# Side-chain swaps in a minibinder against a Bacillota sigma-70 domain protein

The target was an RNA polymerase sigma-70 domain-containing protein from Bacillota.

Target sequence: MKSFPNPLTPSEEKYYIRKYTEGDLEAKHILIERNLRLVAHVIKKYQNSEEDPEDLISIGTIGLIKAVVTFNPDKGNRLAAYASRCIENEILMYLRSKKKAAKEISLYEPIGTDREGNEIKLYDIIETDEEEVAEKNSPKRKYTDTL

Starting minibinder: SSYEFLRKVLRAFIRALRKRLASGDDDLENFSFDDIDFSELASDEDLDSDDVENLQKQFGKNNIKELLDSDKFWQAFTSLFMEFLSKIDEKENQ

Here is the predicted structure of the unmutated complex.
């Protein structure tokens, strides 16, 4: 049993892309709906991860929406190929952002105790070296770092 | 951003569907947009969320593999999502 509508044929894809560029929002919805199977397919690469399925599916669906909104038919690619890349890129960006946050949390995890029983964290050791530079040179990593 | 709001809405859809599946209620065809609790969209803080998530993971049997293979899940998710998109775009056209 199929859990999804059939994929668009090349003729249908061309038709709905044209209607969407003419402003037909129902065409946008059809383009998204008929490609939802791609989210399921791409996410299967991550089915053995410890990631929350609510996060993976929601993020993958955002990737599909972005693909439909940004697709340029003049570049010769089919929508499905472009969308699969967008879905995976969205997931990878999420995982990279989560891995960065996990590293910051790991810096705050206890790594031992001192002789007085106080917890020692990796951040306490590494921060002394790195924060020393930041405090001396404040502030200015304007604009080029935030975009 | 608009995508961050949409992501939270989608997450709410998926969570509600997982709860129905985990409780053994397989009648997802009657599950509608109006049945979904969106209160978590307003909450930024959840200091006990790790404890709740751990209990939900231990209680829930729906790992990601089972969820992705569930035709009932995908049919319901697709229906909810398309209804939501239609309502959003209807408002933008007004």

All structures and binding outcomes described here were predicted by computation, and none was measured.

## 1. Leu6Gly

Leu6, in the binder's first helix, rested against the target's Ile62 and Ile65. Swapping it for glycine was predicted to be damaging, so the starting design remained the template. Gly6 only grazed Ile62. Removing the side chain probably uncovered a hydrophobic patch, and glycine's flexibility may also have loosened the helix.

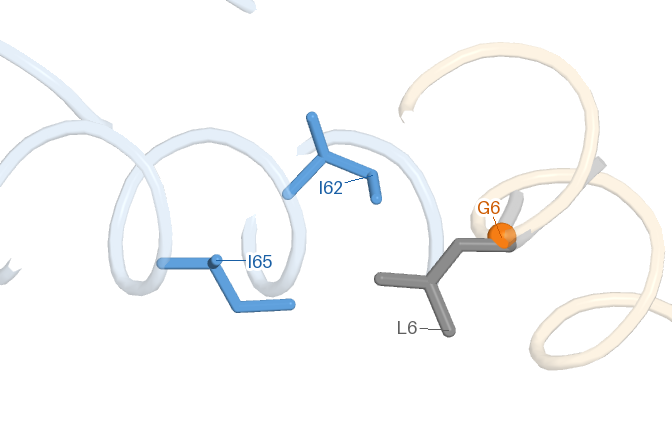
Leu6Gly near target Ile62 and Ile65, with the old side chain in gray, the new one in orange and target residues in blue. Here and below, any dashes link polar atoms that lie close in one sampled model; the description keeps to bonds found in a majority of the models.

## 2. Asp89Glu

Asp89, in the binder's fifth helix, lay against the target's Leu25 and His29, hydrogen-bonded to His29 and formed a salt bridge with Lys28. Glutamate here brought a large predicted loss and was dropped. Glu89 kept the Leu25 and His29 contacts but missed Lys28. A new salt bridge between binder Asp71 and target Arg37 did not compensate. Since the charge was unchanged, the extra methylene probably misplaced the carboxylate.

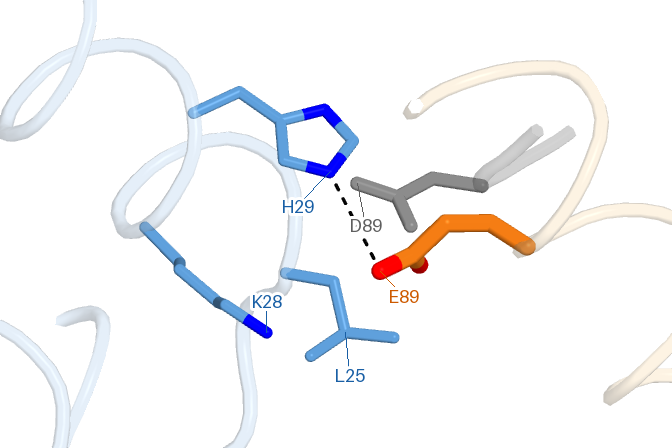
Asp89Glu with target Leu25, Lys28 and His29.

## 3. Phe73Tyr

The ring of Phe73, in the binder's fifth helix, sat on the target's Ile57. The tyrosine mutant ranked far lower than the template. Tyr73 still met Ile57, but binder Trp74 lost that residue and binder Phe81 lost target Ile32, while Trp74 and Gln75 found other partners. The added hydroxyl may have fitted poorly in these nonpolar surroundings and displaced its neighbors.

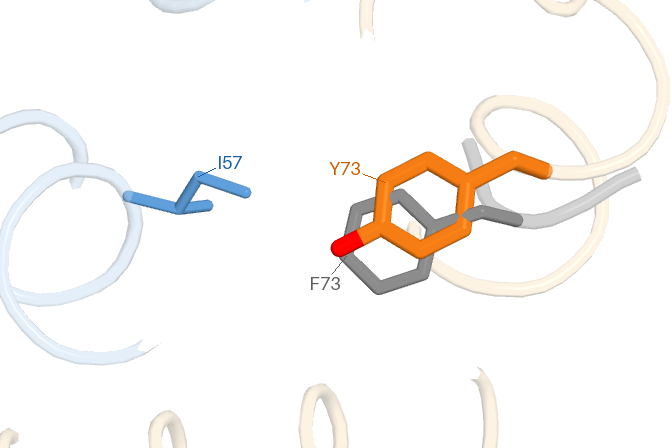
Phe73Tyr beside target Ile57.

## 4. Asp89Ser

Serine replaced the binder aspartate that engaged the target's Leu25, Lys28 and His29. This swap was expected to reduce affinity and was not kept. Ser89 barely reached Leu25 and His29, forming neither the salt bridge nor the hydrogen bond. Both replacements had lost Lys28, suggesting that the site needed aspartate's charge and length together, although that did not explain why glutamate fared worse than serine.

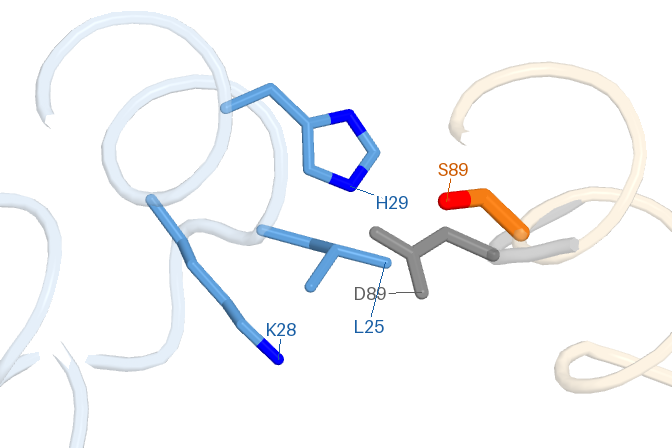
Asp89Ser with target Leu25, Lys28 and His29.

## 5. Asp69Met

Asp69, in the binder's fourth helix, only brushed the target's Lys44. Methionine in its place was predicted to be harmful, and the template stood. Met69 made no lasting contact with the target. Opposite charges attract even without close packing, so the aspartate may have contributed more than its light touch suggested.

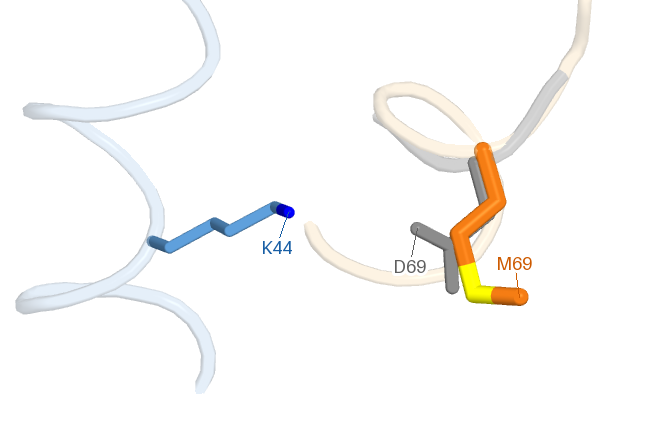
Asp69Met near target Lys44.

## 6. Ser86Glu

Ser86, in the binder's fifth helix, made glancing contact with the target's His29. With glutamate there, the mutant ranked lower and was set aside. Glu86 packed against His29 but brought its negative charge close to target Glu26. Binder Asp71 and Trp74 picked up target Arg37, while binder Phe81 left target Ile32 and Leu36. Repulsion from Glu26 plausibly outweighed the added contacts.

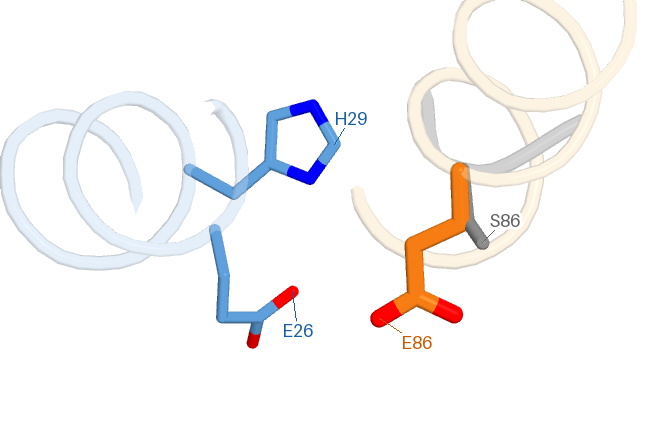
Ser86Glu with target Glu26 and His29, the old binder laid onto the new pose.

## 7. Leu67Ile

Leu67, in the binder's fourth helix, leaned on the target's Ile57. The swap to isoleucine gave a predicted loss, so leucine stayed. Ile67 touched target Pro53 instead of Ile57. The two side chains are equally large, but isoleucine branches nearer the backbone, which probably directed its bulk away from Ile57.

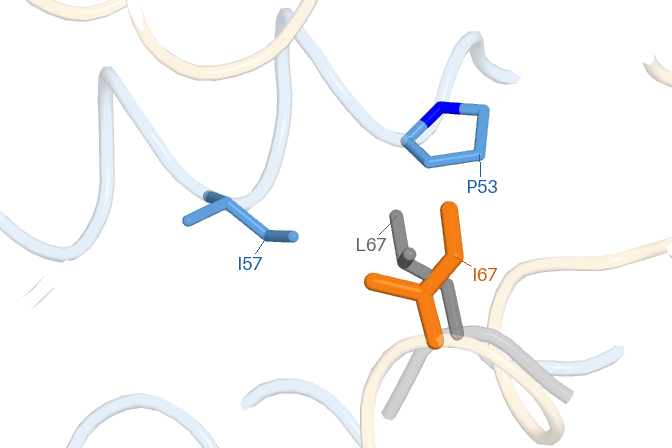
Leu67Ile with target Pro53 and Ile57.

## 8. Phe81Val

Phe81, in the binder's fifth helix, lay among the target's Ile32, Leu36, Thr61 and Ile65. Valine was predicted to be tolerated, ranking about level with the template, which was retained. Val81 had no stable target contact, while binder Phe77 newly reached Thr61. That adjustment may have made up some of the difference, but the contacts did not fully explain why losing the ring cost so little.

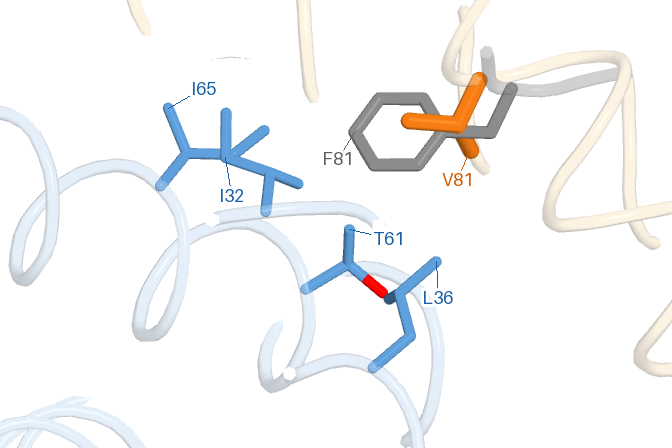
Phe81Val with target Ile32, Leu36, Thr61 and Ile65.

## 9. Gln75Trp

Gln75, in the binder's fifth helix, touched Ser3 in the target's N-terminal loop. Tryptophan was predicted to be damaging and was not adopted. Trp75 lay against target Lys2 instead. Binder Asp71 also lost Ser3, and binder Phe81 lost target Leu36. The bulky indole may have suited this polar stretch less well than a flexible amide.

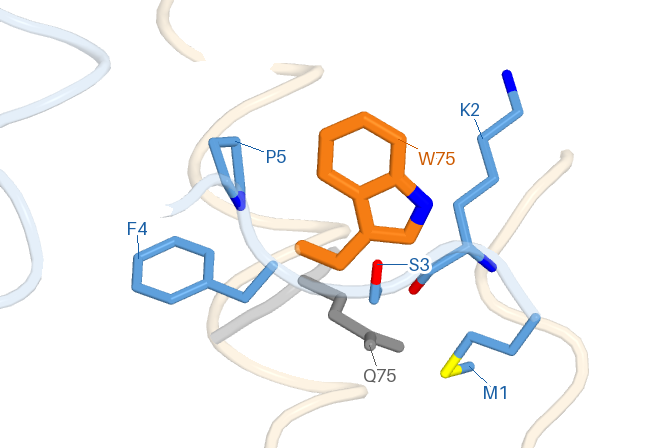
Gln75Trp beside the target's Met1, Lys2, Ser3, Phe4 and Pro5.

## 10. Gln75Tyr

The same binder glutamine, next to target Ser3, was swapped for tyrosine. Affinity was expected to fall, leaving the template unchanged. Tyr75 also traded Ser3 for target Lys2, and binder Thr78 gained target Phe4. The shared pattern suggested that a large aromatic ring could not reproduce glutamine's fit against the loop.

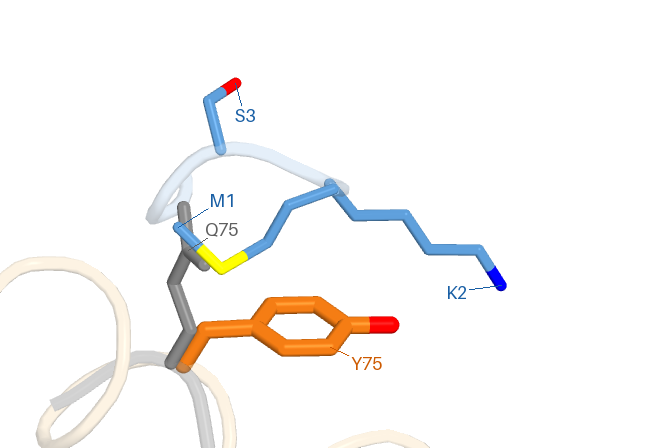
Gln75Tyr with target Met1, Lys2 and Ser3.

## 11. Ile64Glu

Ile64, in the binder's fourth helix, nestled against the target's Gln47, Pro53 and Leu56. The glutamate mutant ranked below the template and was discarded. Glu64 kept only Pro53. Elsewhere, binder Arg18 lost Pro53 and binder Trp74 gained target Ile43. A carboxylate, which is costly to strip of water, was probably a poor substitute on this largely nonpolar surface.

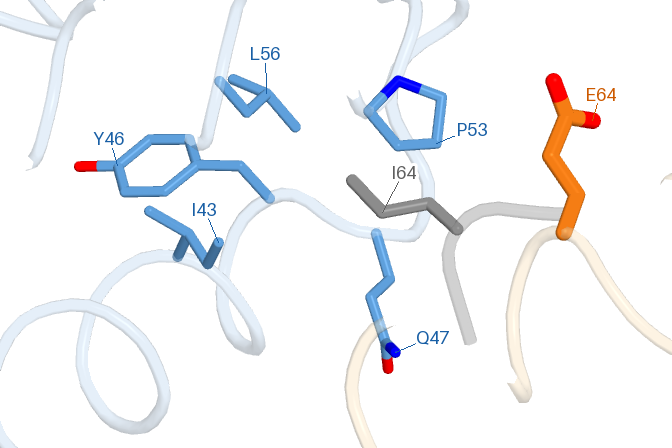
Ile64Glu with target Ile43, Tyr46, Gln47, Pro53 and Leu56.

## 12. Ser86Asp

Aspartate replaced binder Ser86, which had skimmed the target's His29. The result was a predicted loss, and serine was retained. Asp86 sat near target Glu26, as glutamate had, but this time nothing else in the interface changed appreciably. That strengthened the inference that like-charge repulsion had penalized both acids.

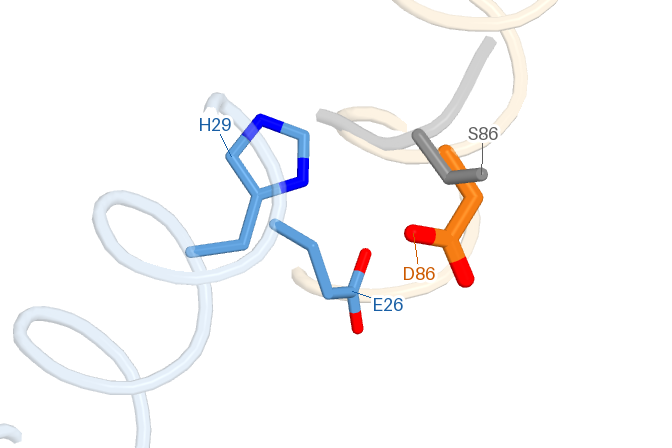
Ser86Asp near target Glu26 and His29.

## 13. Phe84Leu

Phe84, in the binder's fifth helix, had no steady contact with the target. Leucine here was predicted to be advantageous, and this mutant became the template. Leu84 did not engage the target either. Binder Gln75 gained target Met1, while binder Leu6, Leu10 and Arg18 lost target Ile65, Ile62 and Asp52, respectively. These changes did not account for the gain, which may have come from better packing within the binder.

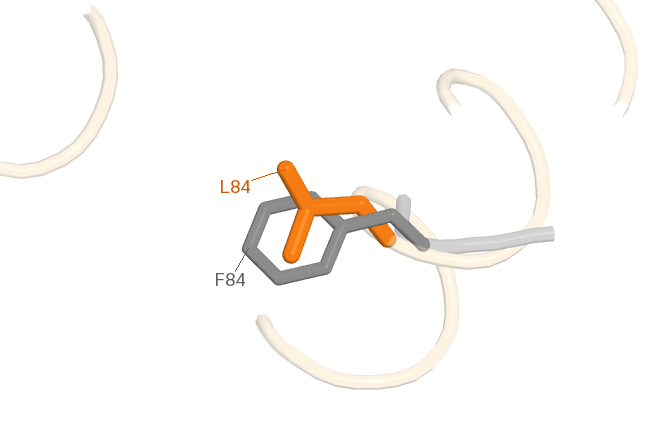
Phe84Leu, with no target residue close enough to be drawn.

## 14. Phe81Asn

In the Leu84 template, binder Phe81 still met the target's Ile32, Leu36, Thr61 and Ile65. Asparagine was predicted to be severely damaging and was not carried forward. Asn81 scarcely touched Thr61, and binder Asp71 lost its hydrogen bond to target Ser3. Valine had also given up the ring's contacts, yet had been tolerated. Although the templates differed, the contrast suggested that nonpolar character mattered more here than size.

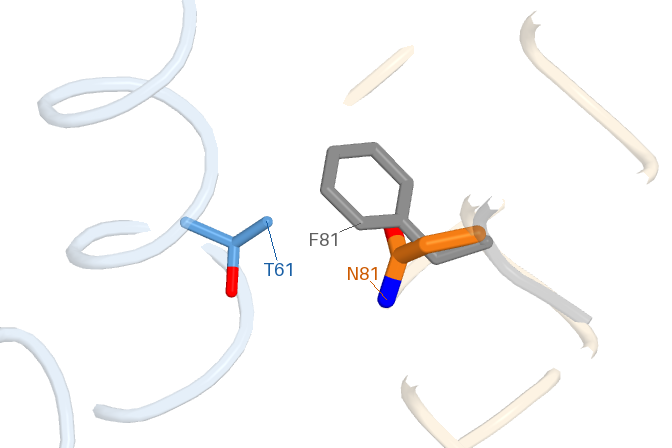
Phe81Asn near target Thr61, the old binder laid onto the new pose.

## 15. Lys65Phe

Lys65, in the binder's fourth helix, lightly touched the target's Gln47. Swapping in phenylalanine was expected to reduce affinity sharply, so lysine stayed. Phe65 packed more fully on Gln47, but binder Gln75 lost target Met1 and its hydrogen bond to the backbone of target Lys2. A hydrophobic ring may have been ill suited to this polar edge, though the contacts left the size of the loss unexplained.

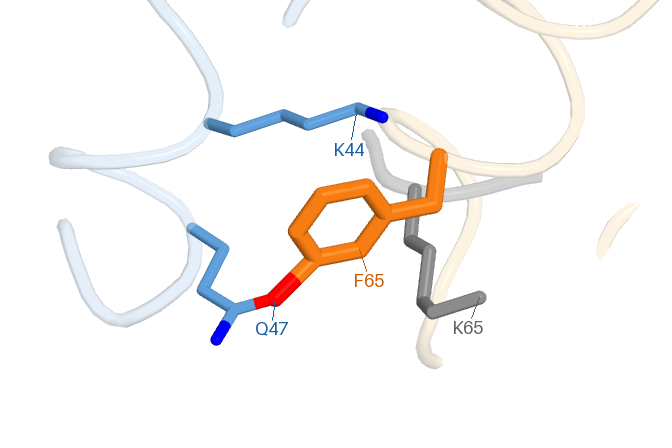
Lys65Phe with target Lys44 and Gln47.

## 16. Phe77Ile

Phe77, in the binder's fifth helix, pressed on the target's Ile57. The isoleucine mutant ranked much lower, and the template held. Ile77 had no persistent target contact, and binder Arg18 stopped packing on target Glu54. Isoleucine was hydrophobic but apparently too short to bridge the gap to Ile57.

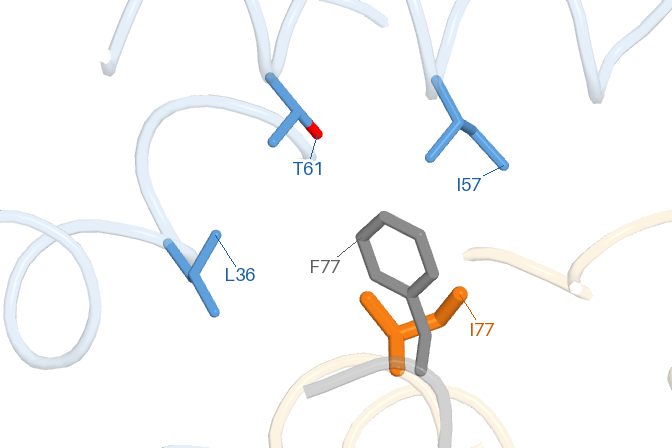
Phe77Ile with target Leu36, Ile57 and Thr61.

## 17. Leu68Tyr

Leu68, in the binder's fourth helix, sat among the target's Ala40, Ile43, Lys44 and Ile57. Tyrosine produced a large predicted loss and was rejected. Tyr68 left Ala40 and reached target Gln47 and Pro53, and the binder's pose shifted. Binder Ile64 lost Gln47, while binder Asp71 and Gln75 gave up interactions with the target's N-terminus. The ring was probably too large for the space leucine had filled.

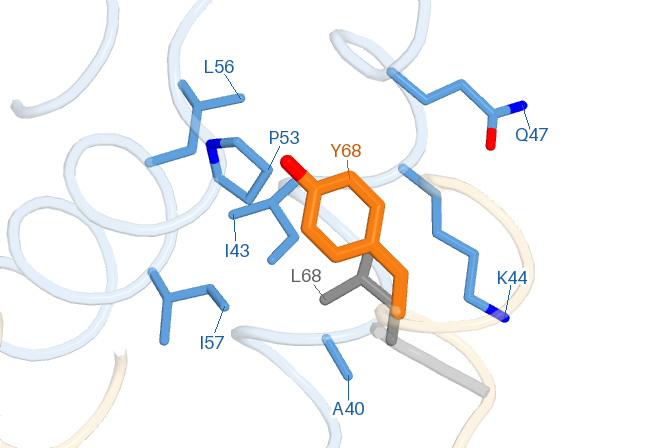
Leu68Tyr among target Ala40, Ile43, Lys44, Gln47, Pro53, Leu56 and Ile57.

## 18. Ala16Leu

Ala16, in the binder's first helix, made no regular contact with the target. The swap to leucine was expected to enhance affinity, and the mutant became the template. Leu16 also stayed clear of the target, but the pose shifted. Binder Ser2 gained target Ile111, and binder Phe5 gained target Ile105 and Glu109, while binder Gln75 lost its hydrogen bond to the target's Lys2 backbone. The effect was presumably indirect, perhaps through altered packing of the binder's helices.

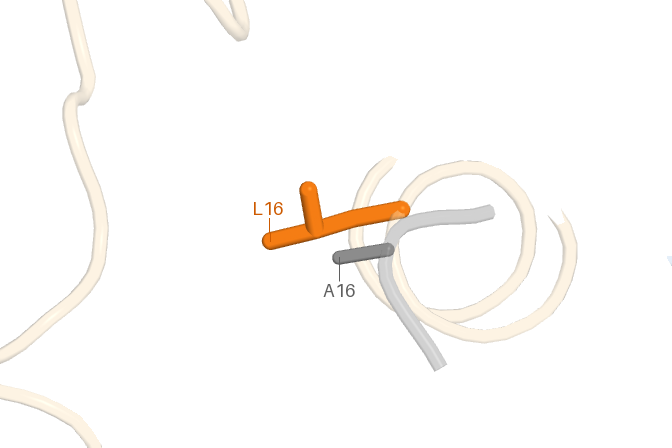
Ala16Leu, the old binder laid onto the new pose, with no target residue close enough to be drawn.

## The final design

The best design carried Phe84Leu and Ala16Leu. It ranked higher than the start, and its interface was predicted with confidence.

Final minibinder: SSYEFLRKVLRAFIRLLRKRLASGDDDLENFSFDDIDFSELASDEDLDSDDVENLQKQFGKNNIKELLDSDKFWQAFTSLFMELLSKIDEKENQ

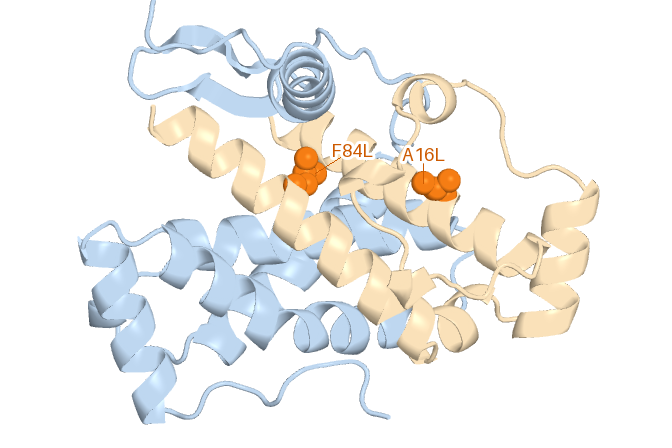
The final complex, with the target in pale blue, the binder in pale orange and the side chains that differ from the start as orange spheres.

## What the predictions favored

The predictions favored hydrophobic side chains of specific shapes against the target's helices. Around target Ile57, these were the binder's Leu68, Phe73 and Phe77, with Leu67 preferred to isoleucine. Binder Ile64 suited target Pro53 and Leu56, and binder Leu6 suited target Ile62. Position 81 accepted phenylalanine or valine, but not polar asparagine.

At the edges, the preferred binder residues were polar: Asp89 against target Lys28 and His29, Asp69 near target Lys44, Lys65 by target Gln47, and Gln75 toward the target's N-terminus. The final model also paired binder Arg11 and Arg18 with target Asp55 and Glu54, and laid binder Phe5 on target Ile105, Ile111 and Leu122, although those binder positions were never varied.

Both predicted gains came from leucines, at binder positions 16 and 84, that did not touch the target directly. The changes to avoid were acids at 86 near target Glu26 or at 64, aromatic rings at 65, 68 or 75, a hydroxyl on Phe73, shorter side chains at 6 or 77, and swaps that parted Asp89 from target Lys28.